# Balancing Charge and Grease: Tuning a Nanobody Against a MarR-Type Domain

A binder for this site has to solve two chemical problems at once. Part of the surface is studded with acidic and basic side chains that want partners of opposite charge. Close by lies a greasy patch that wants to be covered. The target is an HTH marR-type domain-containing protein from Mycobacteriaceae; proteins of this family typically bind DNA and regulate transcription. The binder is a nanobody, numbered here sequentially along the chain.

Target sequence: MQQRAPRASDEAIGDLIDHAVDLTVRFLSDRADLTASAAFALNRLHREGPLRLTTLASREGISQPSMTQLIQRLERHDLVAKIPDPHDGRVAMVGITDEGVALIDARLGKRRERLDRLLALADDEDYDALVLASRVALPVLRRLIATAEAQPGCTDPPGPAEAPTDDRGERP

Starting binder sequence: DVQLVESGGGLVQPGGSLRLSCAASESYIIGYAMAWYRQGPGEQRELVAVINPYGKTIYADSVKGRFTISRDNAKNMVYLLMSNLRPEDTAVYYCNRYASRPWGQGTQVTVSS

Here is the predicted structure of the unmutated complex.
């Protein structure tokens, strides 16, 4: 599906997302029990299921040696486990454990508690506005996520730079 | 308000087939790897099959080649097609997100002559 040109309202949607992320990162998240990379890896394994270590490293954007060290640390804490690759038993896959899921759920619960305390400071008008916005936006956000999952790479820059390079002078 | 209901179990003879269904609340399966687990009499719960959001599948060695996990995201359904059933497949089968503890009632599969 071709992406349409940016519209003025796209900026407002982007600002909403940016502020939601900023609120979460600066005021709701707790960094004491996991590094960011550990939390990202656990969440990906929870959403995507078992993955080869090479795949996990690639999708998290870190080197294979760094991912290996991270997975070894998580395994020592019983948050992940190695399992045999069903297509090649000599290759190990990594999966999140029940304990890893419980840790992710506990962290989500803490974020929600912090959000609840902040919402308690909001006046009724602002709270009602957030409730209405959530009812309207949440189904749409879920569909956007489903679209992104159905079309892996759809958020990547268009067209690979694998084409011949002799035209580089024609493109800024 | 999240609901997850397993169904399709029953009594079947060795060599028979069954298709289990897992009906989930709207959006519960979207974006998550889903799994079937089973627990036989006096046994620990074990992983049977996983299907990730992109359709990639993983099976326990004991069921590989006999069971097929699938998903229908539009209907919020996960399935387990079980073929060539054996008495050792007798268990309560549970469905949930991968690595999440099953919390449905499960569906009983009994393989007996």
């Amino acid at each position: 599906m071709q992406q349409r040109a940016p519209r003025a309202s796209d900026e407002a949607i982007g600002d909403l997302i940016d502020h939601a992320v900023d609120l979460t990162v600066r005021f709701l998240s707790d960094r004491a029990d996991l590094t960011a990379s550990a939390a990202f890896a656990l969440n990906r394994l929870h959403r995507e299921g078992p993955l080869r270590l090479t795949t996990l490293a690639s999708r998290e954007g870190i080197s294979q040696p760094s991912m290996t060290q991270l997975i070894q640390r998580l395994e020592r804490h019983d948050l992940v486990a190695k399992i045999p690759d069903p297509h090649d038993g000599r290759v190990a896959m990594v999966g999140i454990t029940d304990e890893g899921v419980a840790l992710i759920d506990a962290r989500l619960g803490k974020r929600r508690e912090r959000l609840d305390r902040l919402l308690a400071l909001a006046d009724d008008e602002d709270y009602d506005a957030l409730v209405l916005a959530s009812r309207v936006a949440l189904p749409v956000l879920r569909r956007l996520i489903a679209t992104a999952e159905a079309q892996p790479g759809c958020t990547d820059p268009p067209g690979p730079a694998e084409a011949p390079t002799d035209d580089r002078g024609e493109r800024p | 308000d999240v609901q997850l209901v397993e169904s399709g179990g029953g009594l079947v003879q060795p060599g028979g087939s069954l298709r289990l269904s897992c009906a989930a609340s709207e959006s519960y399966i979207i974006g998550y790897a889903m799994a079937w687990y089973r627990q036989g009499p006096g046994e620990q719960r074990e992983l049977v099959a996983v299907i990730n959001p992109y359709g990639k599948t993983i099976y326990a060695d004991s069921v590989k080649g006999r069971f097929t996990i699938s998903r229908d995201n539009a209907k919020n359904m996960v399935y387990l097609l079980m073929s060539n059933l054996r008495p050792e497949d007798t268990a309560v089968y549970y469905c949930n997100r991968y690595a999440s503890r099953p919390w449905g009632q499960g569906t009983q599969v009994t393989v007996s002559s």

Every pose and verdict below is a computer model's estimate of how well the two proteins fit together; nothing has been measured.

On the target, helices supply Arg47, Glu48, Arg59 and Glu149, while Pro50, Ile83, Met93 and Ile96 form the greasy patch. In the starting pose, the binder's second loop reaches the charged helices through Pro53 and Tyr54. Ile58 and the third loop's Tyr98 cover the greasy patch. Each variant below carries two swaps and is compared with the running best, which at first is this starting binder.

## 1. P53N and Y98H

Log for the variant P53N with Y98H: the binder is likely far looser than the running best. Pro53, in the second loop, rests on the target's Arg47 and Glu48. Tyr98, in the third loop, covers Gly49, Pro50, Gly95 and Ile96. With both swaps the model settles on no reliable pose, so there are no new contacts to read. One plausible reason is that histidine, smaller and more polar than tyrosine, covers the greasy patch less well. The running best is unchanged.

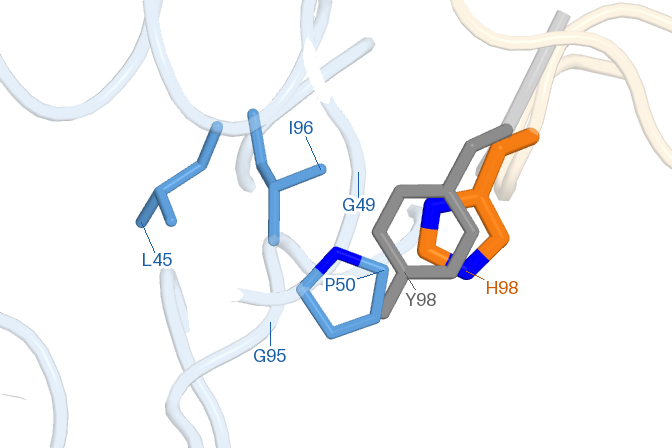
Close-up of Y98H near the target's Pro50, Gly95 and Ile96, with the old side chain gray, the new one orange and the target's residues blue. The close-ups each come from a single predicted structure, whose polar contacts are dashed; a bond that most other predictions lack is treated as absent in the text.

## 2. P53R and K56E

If P53R and K56E are introduced together, the predicted verdict for binding is a large improvement. Both positions sit in the second loop. Pro53 only rests on Arg47 and Glu48, and Lys56 has no steady partner. In the new pose, Arg53 forms salt bridges with the target's Glu48 and Glu149, and its backbone hydrogen-bonds with that of Glu48, though the like-charged Arg59 is close. Glu56 pairs with the target's Arg52 and touches Met93. The whole pose shifts, and Ile30 now reaches Glu149 and Ala150. Matching opposite charges likely helps, but the two swaps can't be credited separately. Both are carried forward.

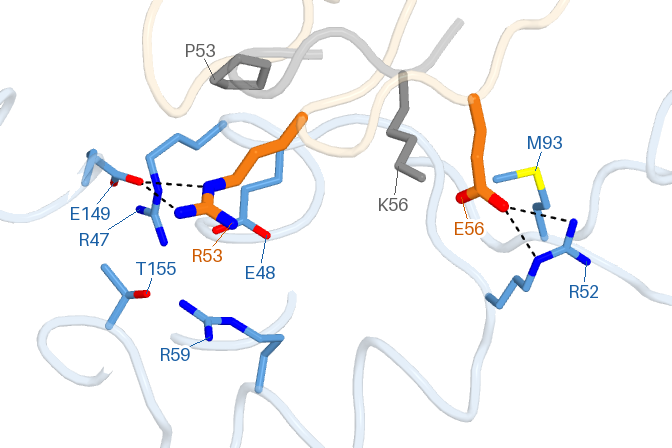
Close-up of P53R and K56E beside the target's Glu48, Arg52, Arg59 and Glu149.

## 3. Y32W and Y54T

Computed for Y32W with Y54T: much weaker binding to the target than the running best. Trp32, in the first loop, still rests on the target's Arg47, as Tyr32 does. The larger change is at 54, in the second loop. Tyr54 hydrogen-bonds to Glu48 and Arg59 and lies against Leu51 and Thr55, whereas Thr54 merely grazes Arg59. Ser100 gains a hydrogen bond to His46, but Glu56 leaves Met93. Threonine is probably too small to replace tyrosine's ring here. Neither swap is kept.

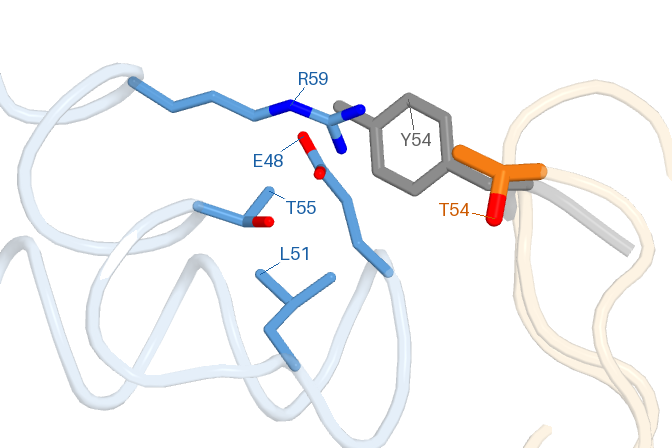
Close-up of Y54T beside the target's Glu48, Leu51, Thr55 and Arg59.

## 4. R53H and T57I

Modelled binding after R53H and T57I is much weaker than that of the running best. His53 still touches Glu48 but has neither the salt bridges to Glu48 and Glu149 nor the backbone hydrogen bond. Thr57 has no steady partner, and Ile57 does little more than brush Pro86. Ile30 also loses Glu149 and Ala150, while Glu56 gains a salt bridge with Arg59. Histidine is mostly uncharged near neutral pH, which may make it a poor stand-in for arginine beside two glutamates. The running best stands.

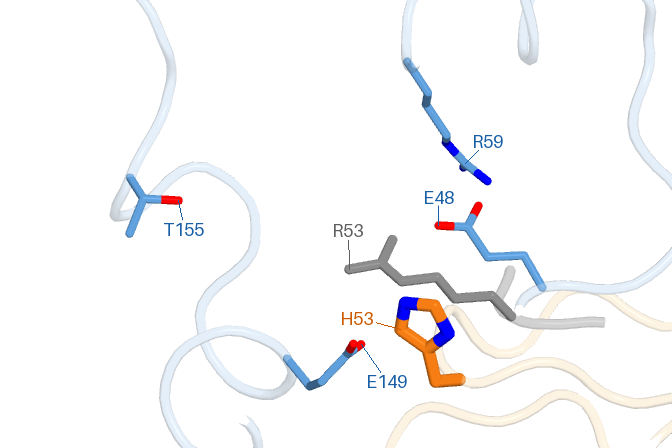
Close-up of R53H beside the target's Glu48, Arg59 and Glu149.

## 5. E56Q and Y98L

After E56Q and Y98L, the binder likely binds far more loosely than the running best. Gln56 keeps its contact with Met93 but gives up the salt bridge with the target's Arg52. Leu98 only skims Gly49 and Pro50 and no longer reaches Ile96, which Tyr98 covers. Nearby, the backbone of Ala99 loses its hydrogen bond to His46. Glutamine carries no charge to offer Arg52, a likely part of the cost, though the two swaps can't be separated. Neither is carried forward.

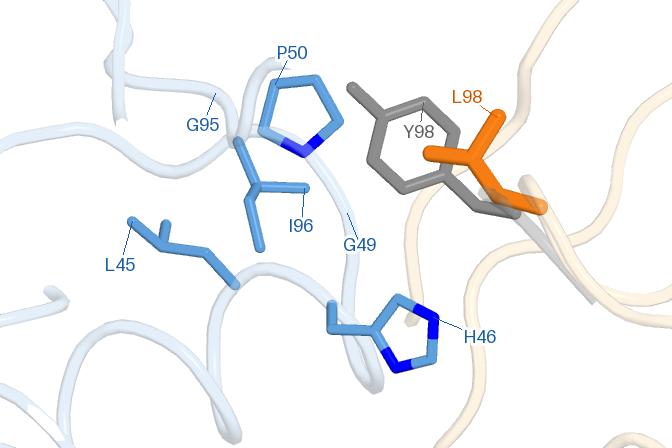
Close-up of Y98L beside the target's His46, Gly49, Pro50 and Ile96.

## 6. R53N and I58V

Log for the variant R53N with I58V: the binder is likely looser than the running best, by a plain margin. Asn53 keeps the backbone hydrogen bond with Glu48 and still rests on it, but both salt bridges are gone. Val58, at the edge of the greasy patch, touches only Pro50, where Ile58 also reaches Ile83 and Met93. Tyr54 gains contact with Glu48, and Ile30 loses Ala150. The missing positive charge at 53 offers one likely reason. The running best is unchanged.

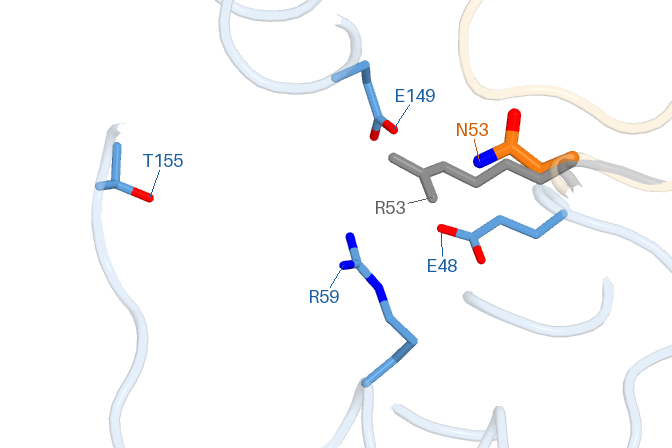
Close-up of R53N beside the target's Glu48, Arg59 and Glu149.

## 7. I30S and R53Y

If I30S and R53Y are introduced, the predicted verdict is a large impairment relative to the running best. Ile30, in the first loop, rests on Ala146, Glu149 and Ala150 of a target helix; Ser30 only grazes the first two. Tyr53 hydrogen-bonds to Glu48 and touches Glu149, but it can't form arginine's salt bridges. The pose shifts too: Asn52 loses its side-chain hydrogen bond to the backbone of Pro50, and Tyr54 loses its hydrogen bond to Glu48. New bonds from Glu56 to Arg59 and from Ser100 to His46 don't appear to compensate. Serine's small, polar side chain likely covers the helix poorly. Both swaps are dropped.

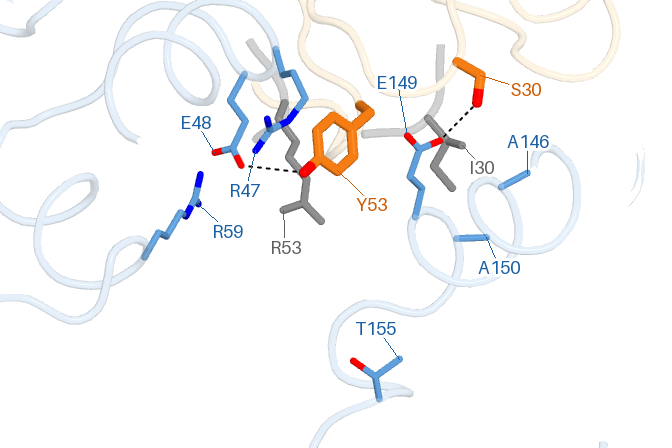
Close-up of I30S and R53Y beside the target's Glu48, Ala146, Glu149 and Ala150.

## 8. R53H and Y54E

Computed for R53H with Y54E: much weaker binding to the target than the running best. His53 again touches Glu48 without a salt bridge. Glu54 does form one with the target's Arg59, but it gives up tyrosine's hydrogen bond to Glu48 and its cover over Leu51 and Thr55. Asn52 also leaves Gly49, and Glu56 leaves Met93. One new charge pair probably doesn't repay the loss of an aromatic ring. The running best stands.

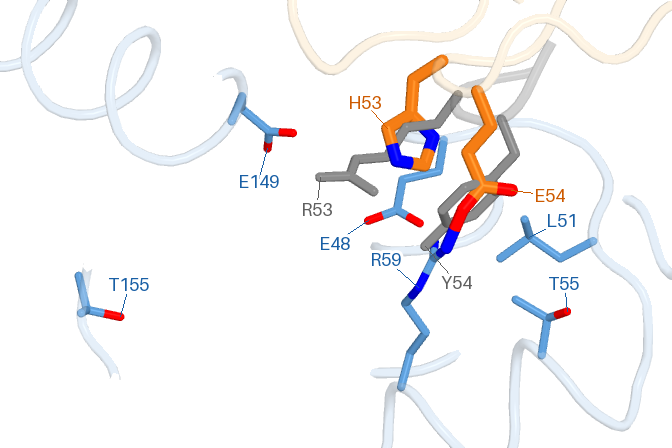
Close-up of R53H and Y54E beside the target's Glu48, Leu51, Thr55 and Arg59.

## 9. S27T and T57R

Expected binding after S27T and T57R is stronger than that of the running best, by a plain margin. The direct contacts hardly explain it. Ser27, in the first loop, only skims Ala146, and Thr27 has no steady partner. Neither Thr57 nor Arg57, in the second loop, holds one either. What changes is a neighbor: Tyr28 now rests on the target's Arg142, Arg143 and Ala146. An aromatic ring can sit favorably against positively charged side chains, so this may contribute. Which swap matters is unknown; both are carried forward.

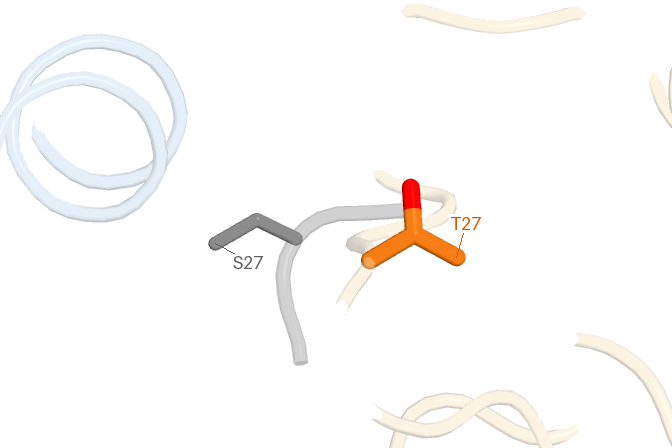
Close-up of S27T, with the old binder laid onto the new pose; no target residue is close enough to be drawn.

## 10. I30T and E56N

After I30T and E56N, the binder likely binds much more loosely than the running best. Thr30 keeps contact with Glu149 but loses Ala146 and Ala150. Asn56 still touches Met93, yet the salt bridge between Glu56 and the target's Arg52 disappears. Threonine is smaller and more polar than isoleucine, which probably suits the two alanines less well. The loss at 56 may matter just as much. Neither swap is kept.

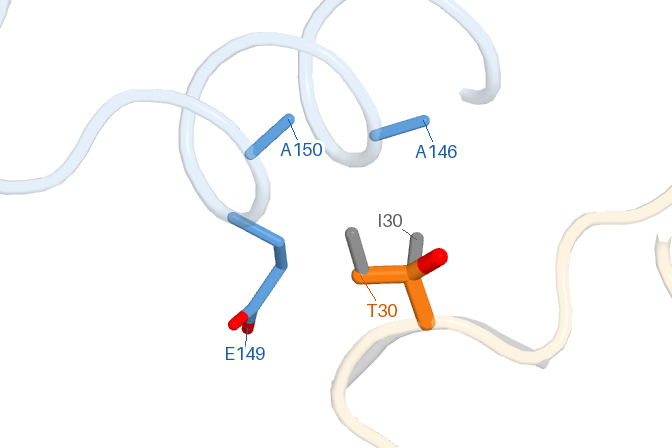
Close-up of I30T beside the target's Ala146, Glu149 and Ala150.

## 11. Y54W and Y98Q

Log for the variant Y54W with Y98Q: the binder is likely far looser than the running best. Tyr54 hydrogen-bonds to Glu48 and Arg59 and lies against Leu51 and Thr55, while Tyr98 covers Gly49, Pro50 and Ile96. The model finds no trustworthy placement for the new pair, so their contacts can't be compared. Tryptophan is aromatic but lacks tyrosine's hydroxyl group, and that may count at 54. The running best is unchanged.

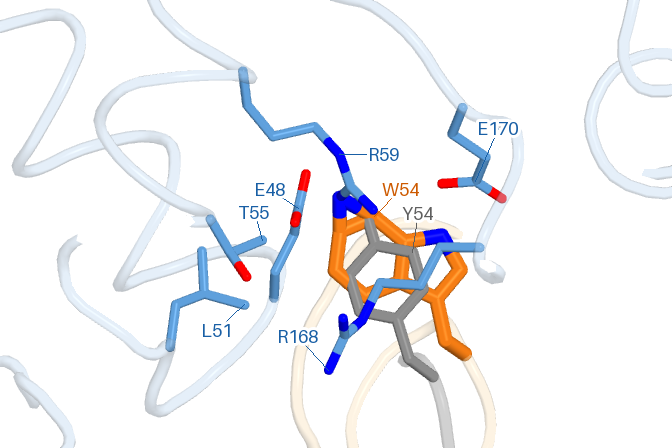
Close-up of Y54W beside the target's Glu48, Leu51, Thr55 and Arg59.

## 12. I30R and R53L

If I30R and R53L are introduced, the predicted verdict is a plain impairment relative to the running best. Arg30 touches Glu149 but loses Ala146 and Ala150. Leu53 keeps the backbone hydrogen bond with Glu48 and rests on it, without the salt bridges to Glu48 and Glu149. Tyr28 also lets go of Arg142, Arg143 and Ala146, while Tyr98 gains a side-chain hydrogen bond to the backbone of Ile96. Leucine, being uncharged, likely leaves the two glutamates unanswered. Both swaps are dropped.

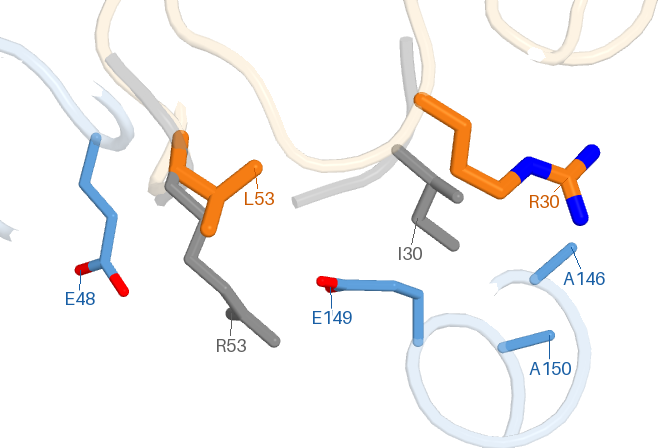
Close-up of I30R and R53L beside the target's Glu48, Ala146, Glu149 and Ala150.

## 13. I30Y and R53S

Computed for I30Y with R53S: much weaker binding to the target than the running best. Tyr30 keeps all of isoleucine's contacts, on Ala146, Glu149 and Ala150, and adds a side-chain hydrogen bond to the backbone of Ala146. Ser53 holds the backbone hydrogen bond with Glu48 but has no salt bridges. Since contacts at 30 look intact, the lost charge at 53 is the likelier reason, though the pair can't be separated. The running best stands.

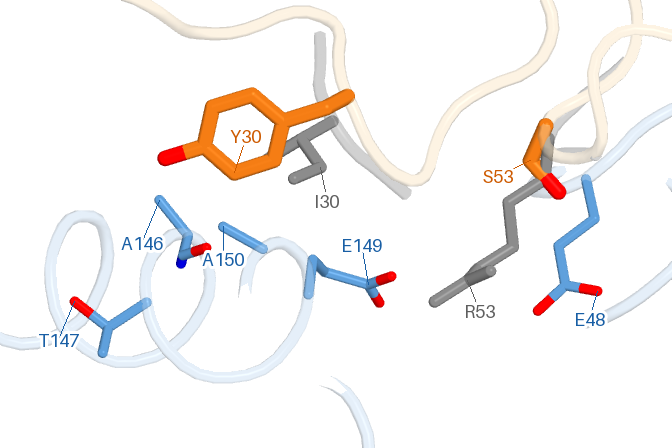
Close-up of I30Y and R53S beside the target's Glu48, Ala146, Glu149 and Ala150.

## 14. Y54K and E56V

Predicted binding after Y54K and E56V is much weaker than that of the running best. Tyr54 bridges Glu48 and Arg59 with hydrogen bonds, and Glu56 pairs with Arg52. For the new pair no dependable pose emerges, so the replacement contacts are unknown. Valine can't answer Arg52's charge, which may be part of the loss. Neither swap is carried forward.

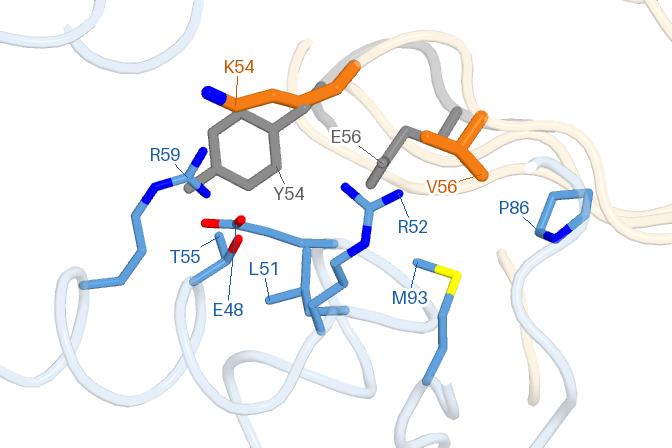
Close-up of Y54K and E56V beside the target's Glu48, Arg52, Arg59 and Met93.

## 15. Y28D and N52D

After Y28D and N52D, the binder likely binds far more loosely than the running best. Tyr28 rests on Arg142, Arg143 and Ala146, and the side chain of Asn52 hydrogen-bonds to the backbone of Pro50. The modelled pose is again too uncertain to read. Asp28 might have been expected to suit two arginines, so charge matching alone doesn't explain the result. At 52, a new negative charge not far from the target's Glu48 may be unwelcome. The running best is unchanged.

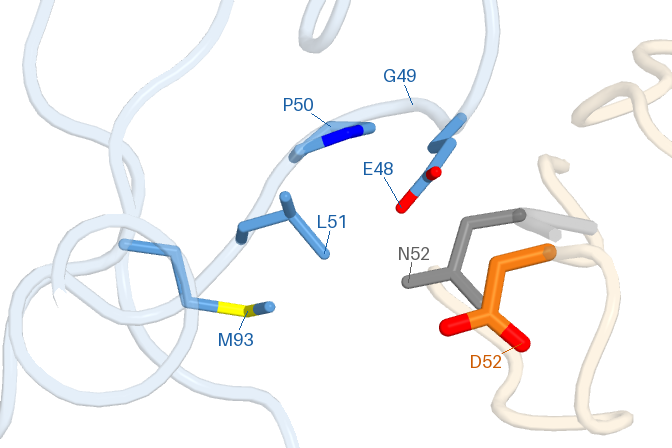
Close-up of N52D beside the target's Glu48, Gly49 and Pro50.

## The overall best

The best design is the starting binder with P53R, K56E, S27T and T57R. It is predicted to bind much more tightly than the start, and its modelled interface is confident.

Final binder sequence: DVQLVESGGGLVQPGGSLRLSCAASETYIIGYAMAWYRQGPGEQRELVAVINRYGERIYADSVKGRFTISRDNAKNMVYLLMSNLRPEDTAVYYCNRYASRPWGQGTQVTVSS

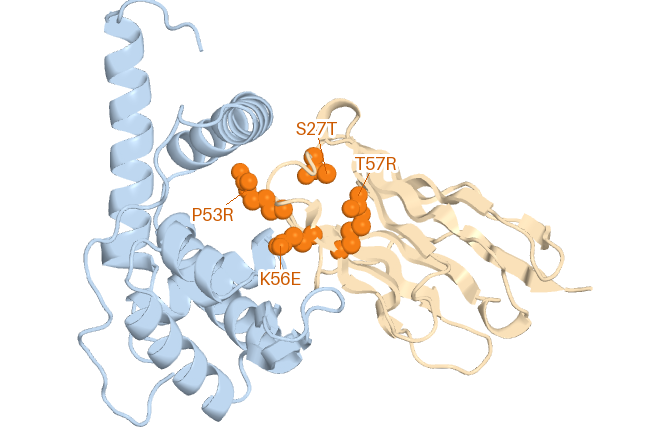
The whole final complex, with the target pale blue, the binder pale orange and the side chains that differ from the start shown as orange spheres.

## What this target wants from a binder

The predictions favor a positive charge at 53, facing Glu48 and Glu149. Asparagine, histidine, tyrosine, leucine and serine all fare worse there, even when the backbone hydrogen bond survives. They also favor a negative charge at 56 for Arg52; glutamine, asparagine and valine fare worse.

Tyrosine is favored at 54, where it combines ring and hydrogen bonds, and at 98, over the greasy patch. No replacement tried at either position does better. Ile30 suits the helix around Ala146, and Ile58 reaches more of the greasy patch than valine does. Tyr28 and Asn52 also appear worth keeping, on the evidence of a single variant. Thr27 and Arg57 come with a gain that their own contacts don't explain.

What to avoid, then, is uncharged side chains at 53 and 56, and loss of the tyrosine at 54 or 98. Every variant pairs two swaps, so these lessons remain inferences about positions, not proof for any single change.